User: Which surface of this Paenibacillus DUF1292 domain-containing protein does the antibody Fv cover?

Target: MSDLSASSVKLTTRLLEAYGVLIELTDEQDQTTVYRLISEFETETGAYAVLQKDNGLPEDEVEILKIIDSTEGRPELVTIDDDDEWEDVAELYDELTLPFED

Starting Fv: VH: QVQLQQSGPRLVRPSQTLSLTCAISGDSVSNRSVAWSWIRQSPSRGLEWLGRTYYLGSWQNDYAVSVKSRITVNPDTSRNQFTLQLNSVTPEDTALYYCARNGGGLNYFSAHVLEYWGQGTLVTVSS VL: QSALTQPASVSGSPGQSITISCTGTSSDNVLLNAVNWYQQHPDKAPKVLLYEVSKRPSGVSSRFSGSKSGNTASLTISGLQAEDQADYHCSSIPSKGQAVFGGGTKLTVL

The predicted pose of the binder on its target:
């Protein structure tokens, strides 16, 4: 796995400030799903968001998307098409997310 | 077992700098999964989160708007501790100050869980 | 600022259930599913009691439970005991990502 864990990671609030915690994503079939924004952060490879379906169970897998700027300066979410990039970011999120423990 | 031990002066004169130290045992100040916060408590204002430092490949800080112009929170990795400095204090800064381990890592919903607290230091600002 | 509102005091008798509320002033400020509850006995530091609305750390009694409805979070203590007499604080993470606290609730066990 790439060693993104050795890179600077910066927590960001850009999506949170623009859209709040509940984000609607529309697929190519015009179907809309509401997601909760779990996290957003920047690395040296880009800016990313972690989402979870609002109506899902707590154990449901998260969605990891890339944050890009629109021509109007608002943040947008796109899929991560590069499988290696996706795997690196997913591993980083897993490594840096700890459940609360005694 | 994570434990936080506070130290620092208990009396500070107006216009001076309040400085407190929080020593960590059972964890590292460089732990990438947590942040290290200062909180204060007074009868008139209750609990107030002041700021934090955390390490995610580089050191970063977040500070409460109310004190942002006067506060610095610094790690000390060689001594495994972190410090609070609050400049230009007034009597309104008189409070019981706590350090805490601030859970959450990259998850907003855990980002400000104050998991373990120091014993508290009552700081009086008086001439 | 737009703070979390808690009742100043509540009371109950041993064995009863009581509920402490924590209400935000607007939807942009409160209850991003990050409502935390802290218990504070006299002359002691606060101790986390619940996090993320209803999650209970290891070692915290199941008598403590949490819920959220609309812009109000609730802490419920069932089977009230003398040692539950303490101050209780809620906190949340508003949209700007900085923790805010309620004013605190003093629980008296009669």

Expert: A largely hydrophobic one, spanning target V9, L11, the L37–F41 strand, helical Y93 and L96, and the tail's F100. Numbering is sequential along each chain. Every structure here, like every gain, loss or tie, is computed rather than measured.

User: What do heavy-chain Y54K, L106Y and E115M with light-chain Y51P do?

Expert: Heavy-chain Y54 touches target L11, and L106 sits against target L11, F41, Y93 and L96; the other two meet target F100. This step is predicted to be deleterious. No reliable pose emerges, leaving the cause open.

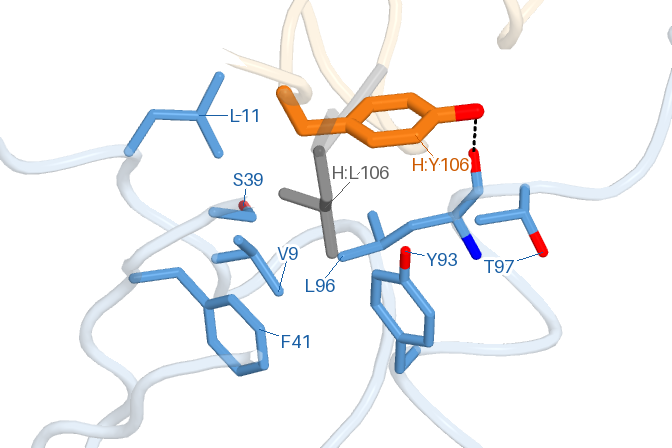
Heavy-chain L106Y near target L11, F41 and L96, with the old side chain gray, the new orange and target residues blue. In every panel, a dashed line is a polar contact in that particular model; a bond that most other predictions lack is treated as absent in the text.

User: And heavy-chain G105I, L106I and N107R?

Expert: Flanking L106, G105 grazes target L11 and L96, and N107 grazes target I38 and S39. The variant comes out ahead in the prediction and becomes the parent sequence. I105 meets target L11, I106 retains target F41, Y93 and L96, and R107 reaches target I38, Y93 and T97. Broader packing probably contributes, though no substitution is isolated.

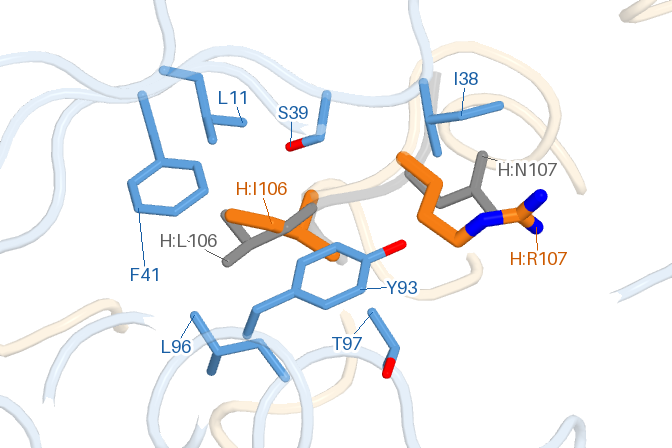
Heavy-chain L106I and N107R near target I38, F41 and Y93.

User: What about heavy-chain S33R and Y108L?

Expert: S33 hydrogen-bonds to target E95's backbone. Y108 covers target L16 and L37–E40, hydrogen-bonding to T12, I38 and E40. The pair is expected to help and is carried forward. R33 lies against target E95, L96 and L98, while L108 keeps target L16 and the backbone bond to I38, suggesting that the tyrosine hydroxyl is dispensable.

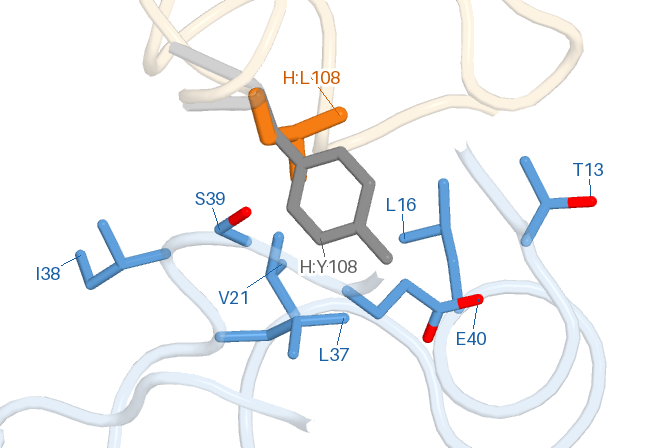
Heavy-chain Y108L near target L16, I38 and E40.

User: Heavy-chain S110P with light-chain N33E?

Expert: The serine has no stable contact, and the asparagine brushes target V21. The result is far inferior by the score. Neither replacement gains contacts, and heavy-chain F109 loses target I38. Proline may distort the loop, or glutamate may suit this acidic target poorly.

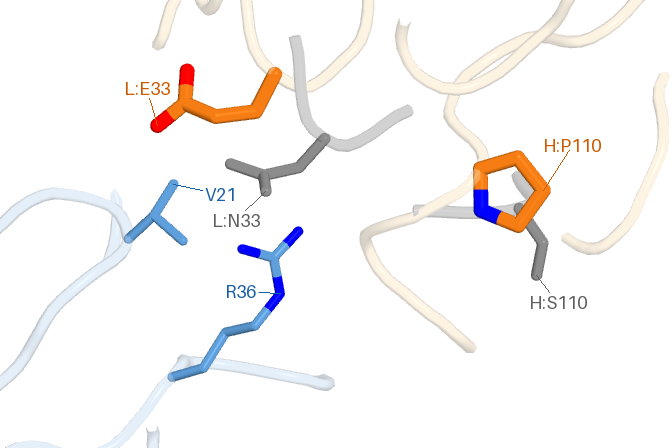
Light-chain N33E and heavy-chain S110P with target V21 and R36.

User: Heavy-chain R33S, I105P and L108Y, plus light-chain V30P?

Expert: On the target, the arginine touches E95, L96 and L98, the isoleucine L11, the leucine L16 and I38, and the valine, faintly, L16 and V21. This is expected to hurt badly. Heavy-chain S33 keeps only target L98, and heavy-chain Y108 misses target L16, so reduced packing is a plausible cause.

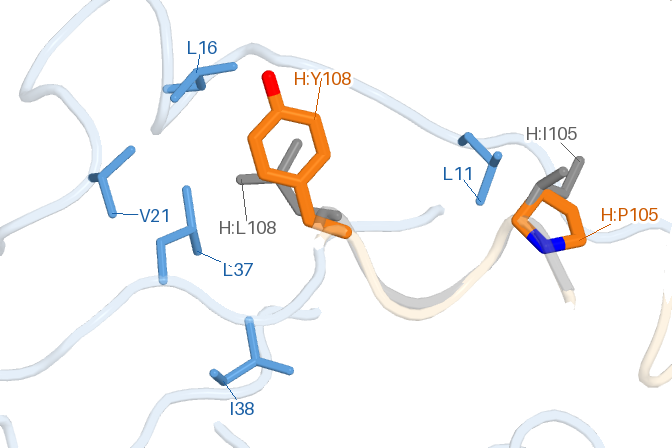
Heavy-chain L108Y and I105P near target L11, L16 and I38.

User: How do heavy-chain R101K and I106L fare with light-chain P57V?

Expert: The arginine has no lasting contact, the isoleucine touches target L11, F41, Y93, L96 and T97, and the proline target F100. The step is predicted to be neutral, so the parent sequence stays. Leucine keeps all but target Y93, and valine still meets F100, consistent with conservative exchanges.

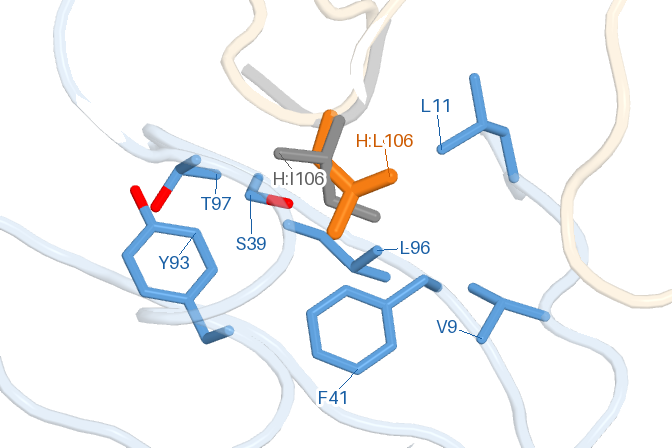
Heavy-chain I106L near target L11, F41 and Y93.

User: And heavy-chain I106L with G57Q?

Expert: I106 occupies that same hydrophobic patch, while G57 skims target A6–S8. This comes out behind in the prediction. Q57 touches target S8, but heavy-chain L56 and S58 lose hydrogen bonds to target V9 and S8, and L106 loses target F41, Y93 and T97. Glycine may permit the backbone shape those bonds need.

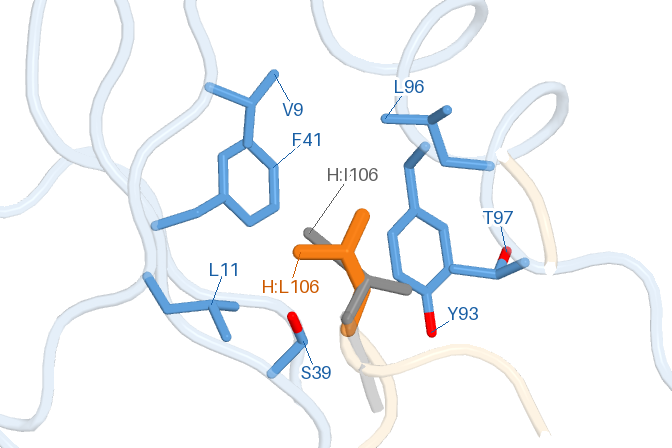
Heavy-chain I106L near target V9, L11 and L96.

User: Heavy-chain I106N and R107Q?

Expert: I106 fills the patch, and R107 rests on target Y93 and T97. The pair is predicted to be strongly deleterious. Both replacements form hydrogen bonds, but N106 gives up target L11, F41 and Y93. Polar bonds apparently cannot repay the lost hydrophobic burial.

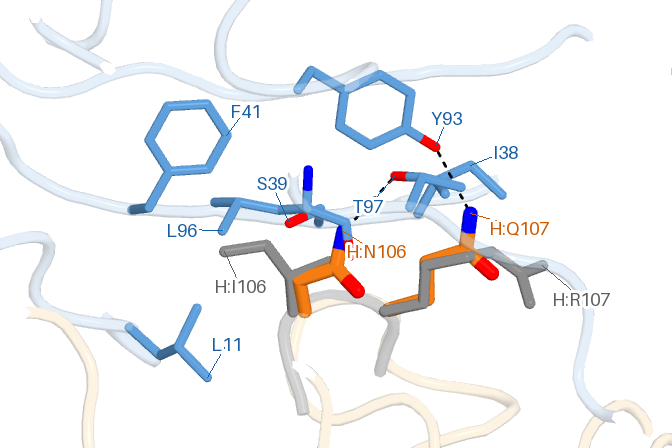
Heavy-chain I106N and R107Q near target F41, Y93 and T97.

User: What happens with heavy-chain R32N and I106L?

Expert: I106 sits in the patch; R32 touches target S5 and L96 and forms a salt bridge with E95. The variant comes out far behind in the prediction. N32 moves to target A6, and heavy-chain L56 and S58 again lose their hydrogen bonds. Since I106L appeared in a neutral step, losing arginine is the likelier cause.

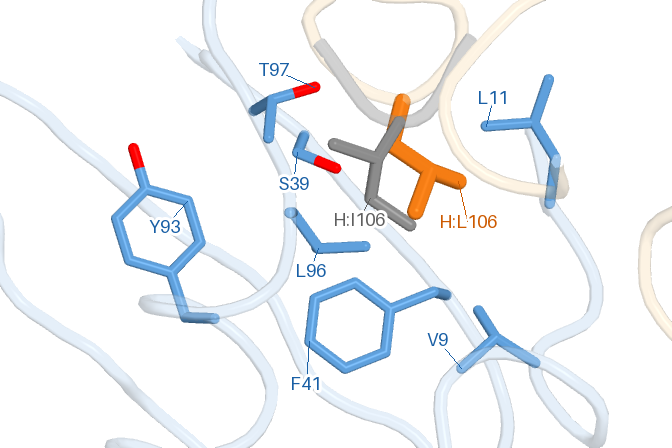
Heavy-chain I106L near target V9, F41 and L96.

User: Suppose heavy-chain R107N and E115D join those two substitutions?

Expert: R107 touches target Y93 and T97, and E115 target F100. The set is inferior to the parent sequence by the score. D115 keeps its contact, but N107 hardly reaches the target and N32 lacks the salt bridge. Removing both arginines probably costs packing and charge complementarity.

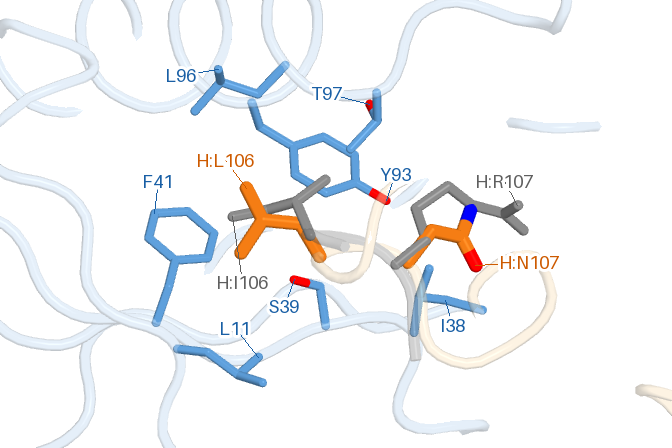
Heavy-chain I106L and R107N near target I38, Y93 and T97.

User: Heavy-chain R32I, I105R and Y116N with light-chain Y51W?

Expert: In order, the original residues engage target E95, L11, the E101 backbone and F100. The step is expected to hurt greatly. Without a dependable pose, a lost salt bridge and a charge beside target L11 are only possible explanations.

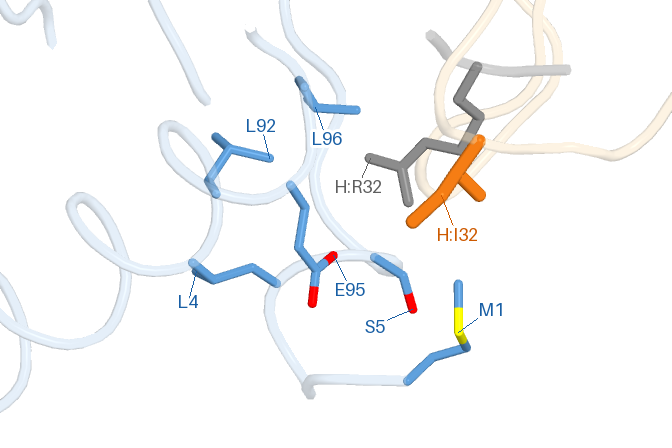
Heavy-chain R32I near target S5, E95 and L96.

User: Heavy-chain D27L, I105V, I106L and L108I?

Expert: D27 has no stable contact, I105 touches target L11, I106 fills the patch, and L108 meets target L16 and I38. This is predicted to be beneficial and becomes the parent sequence. L27 reaches target F100, I108 lies along target L37–S39, and V105 and L106 keep most contacts. Added hydrophobic packing on the tail and strand may explain the joint gain.

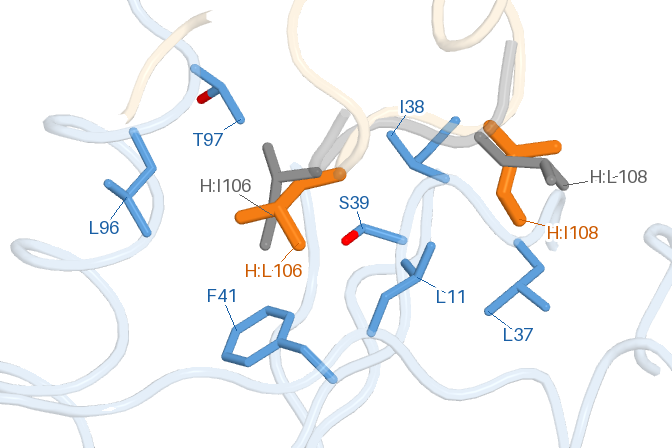
Heavy-chain I106L and L108I near target L37, I38 and F41.

User: What about heavy-chain R32N with light-chain N29G and G97A?

Expert: The arginine now bonds to target S7's backbone and touches L96; light-chain N29 meets target V21, and G97 has no steady partner. The variant is far inferior by the score. The pose shifts, the replacements scarcely touch the target, and heavy-chain L27 and R33 lose target F100, suggesting that the removed side chains help orient the Fv.

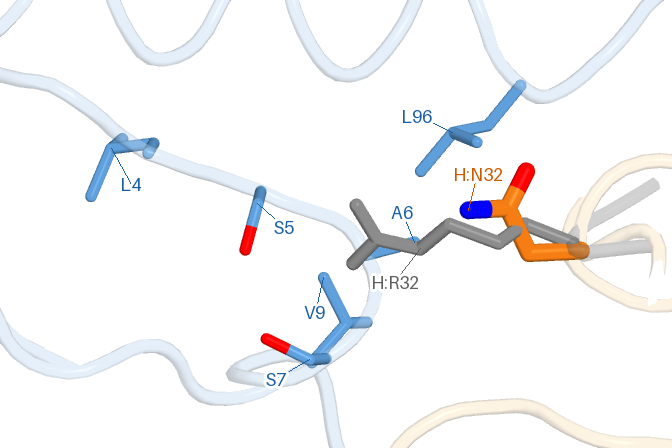
Heavy-chain R32N near target A6, S7 and L96.

User: Heavy-chain G57T and light-chain K96H?

Expert: The glycine skims target S7 and S8, and the lysine target E17. This is expected to hurt. Both replacements make closer contact, yet heavy-chain L56 loses target L96 and its backbone bond to V9. As with glutamine, a side chain at heavy-chain 57 may disturb the loop.

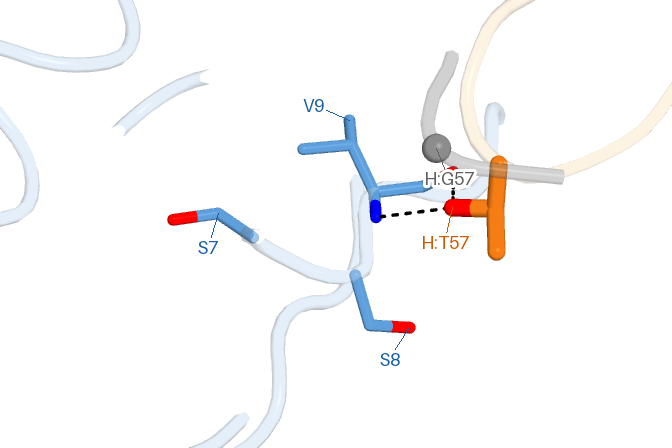
Heavy-chain G57T near target S7, S8 and V9.

User: And heavy-chain R107N with I108Y?

Expert: R107 touches target T97, and I108 target L37–S39. The pair comes out far behind in the prediction. N107 makes only glancing contact, while Y108 turns toward target L16 and V21, and heavy-chain F109 loses V21. The ring may crowd its neighbor while covering less of the strand.

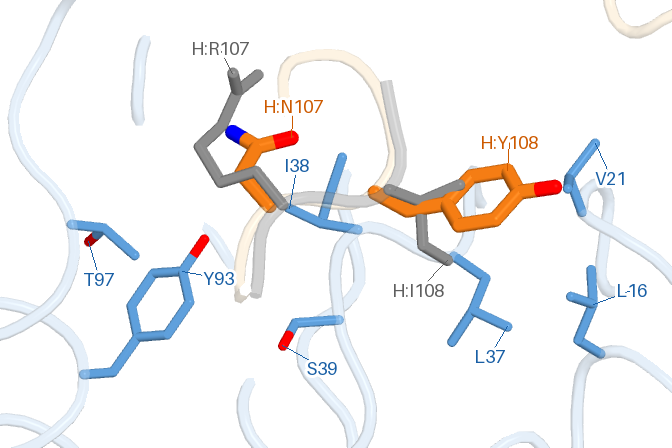
Heavy-chain I108Y and R107N near target L16, V21 and I38.

User: Heavy-chain G57Q, L106Q and I108Y, plus light-chain N29M?

Expert: The originals respectively skim target S7 and S8, fill the patch, line the strand and touch target V21. The combination is predicted to be highly deleterious. Its pose is uncertain, though a polar amide in the hydrophobic patch is one suspect.

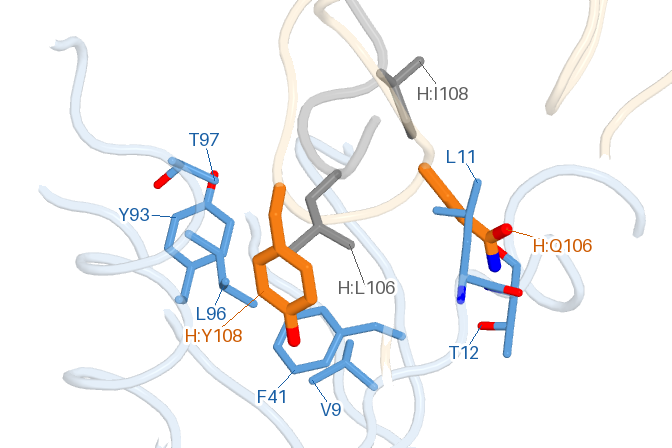
Heavy-chain L106Q and I108Y, overlaid on the parent pose, near target L11 and F41.

User: Heavy-chain R33Y, L106S, I108V and F109Q?

Expert: R33 forms a salt bridge with target E95, L106 and I108 cover the patch and strand, and F109 touches target V21 and I38. This is much inferior by the score. No trustworthy pose shows why, but losing so much nonpolar surface and a charge pair could account for it.

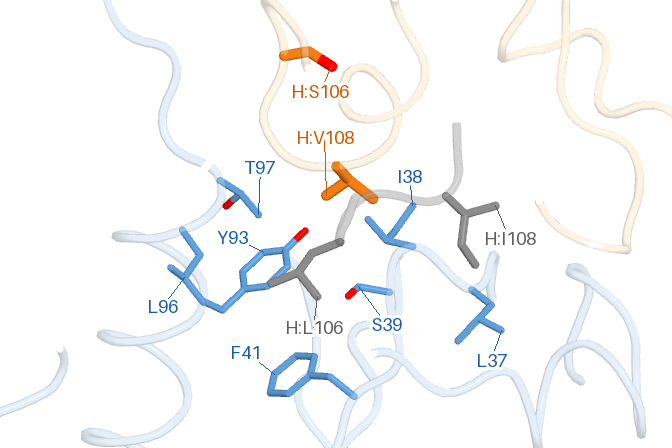
Heavy-chain L106S and I108V, overlaid on the parent pose, near target I38 and F41.

User: Which design leads overall?

Expert: The one carrying heavy-chain D27L, S33R, G105V, N107R and Y108I, with leucine restored at 106 and no light-chain substitutions. It is far superior to the start by the score, with a confidently predicted interface.

Sequence: VH: QVQLQQSGPRLVRPSQTLSLTCAISGLSVSNRRVAWSWIRQSPSRGLEWLGRTYYLGSWQNDYAVSVKSRITVNPDTSRNQFTLQLNSVTPEDTALYYCARNGGVLRIFSAHVLEYWGQGTLVTVSS VL: QSALTQPASVSGSPGQSITISCTGTSSDNVLLNAVNWYQQHPDKAPKVLLYEVSKRPSGVSSRFSGSKSGNTASLTISGLQAEDQADYHCSSIPSKGQAVFGGGTKLTVL

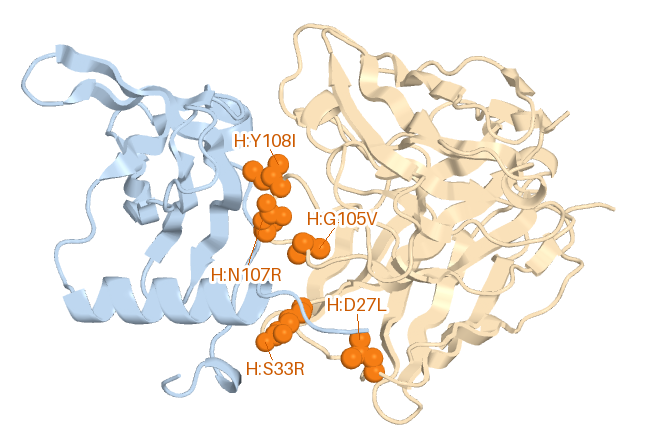
The whole complex, with the target pale blue, the Fv pale orange and substituted side chains as orange spheres.

User: What does this target want from a binder?

Expert: The predictions favor aliphatic side chains at heavy-chain 105, 106 and 108, covering target L11, F41, L96 and the strand, with backbone hydrogen bonds to target I38 and S39. Around that core, they favor heavy-chain F109 against target V21, heavy-chain L27 against target F100, and heavy-chain arginines at 32, 33 and 107 along the target's acidic helix.

They disfavor polar residues at heavy-chain 106, a return to tyrosine at 108, replacing glycine at 57, and new prolines in the contact loops. Because the substitutions come in groups, each preference is an inference.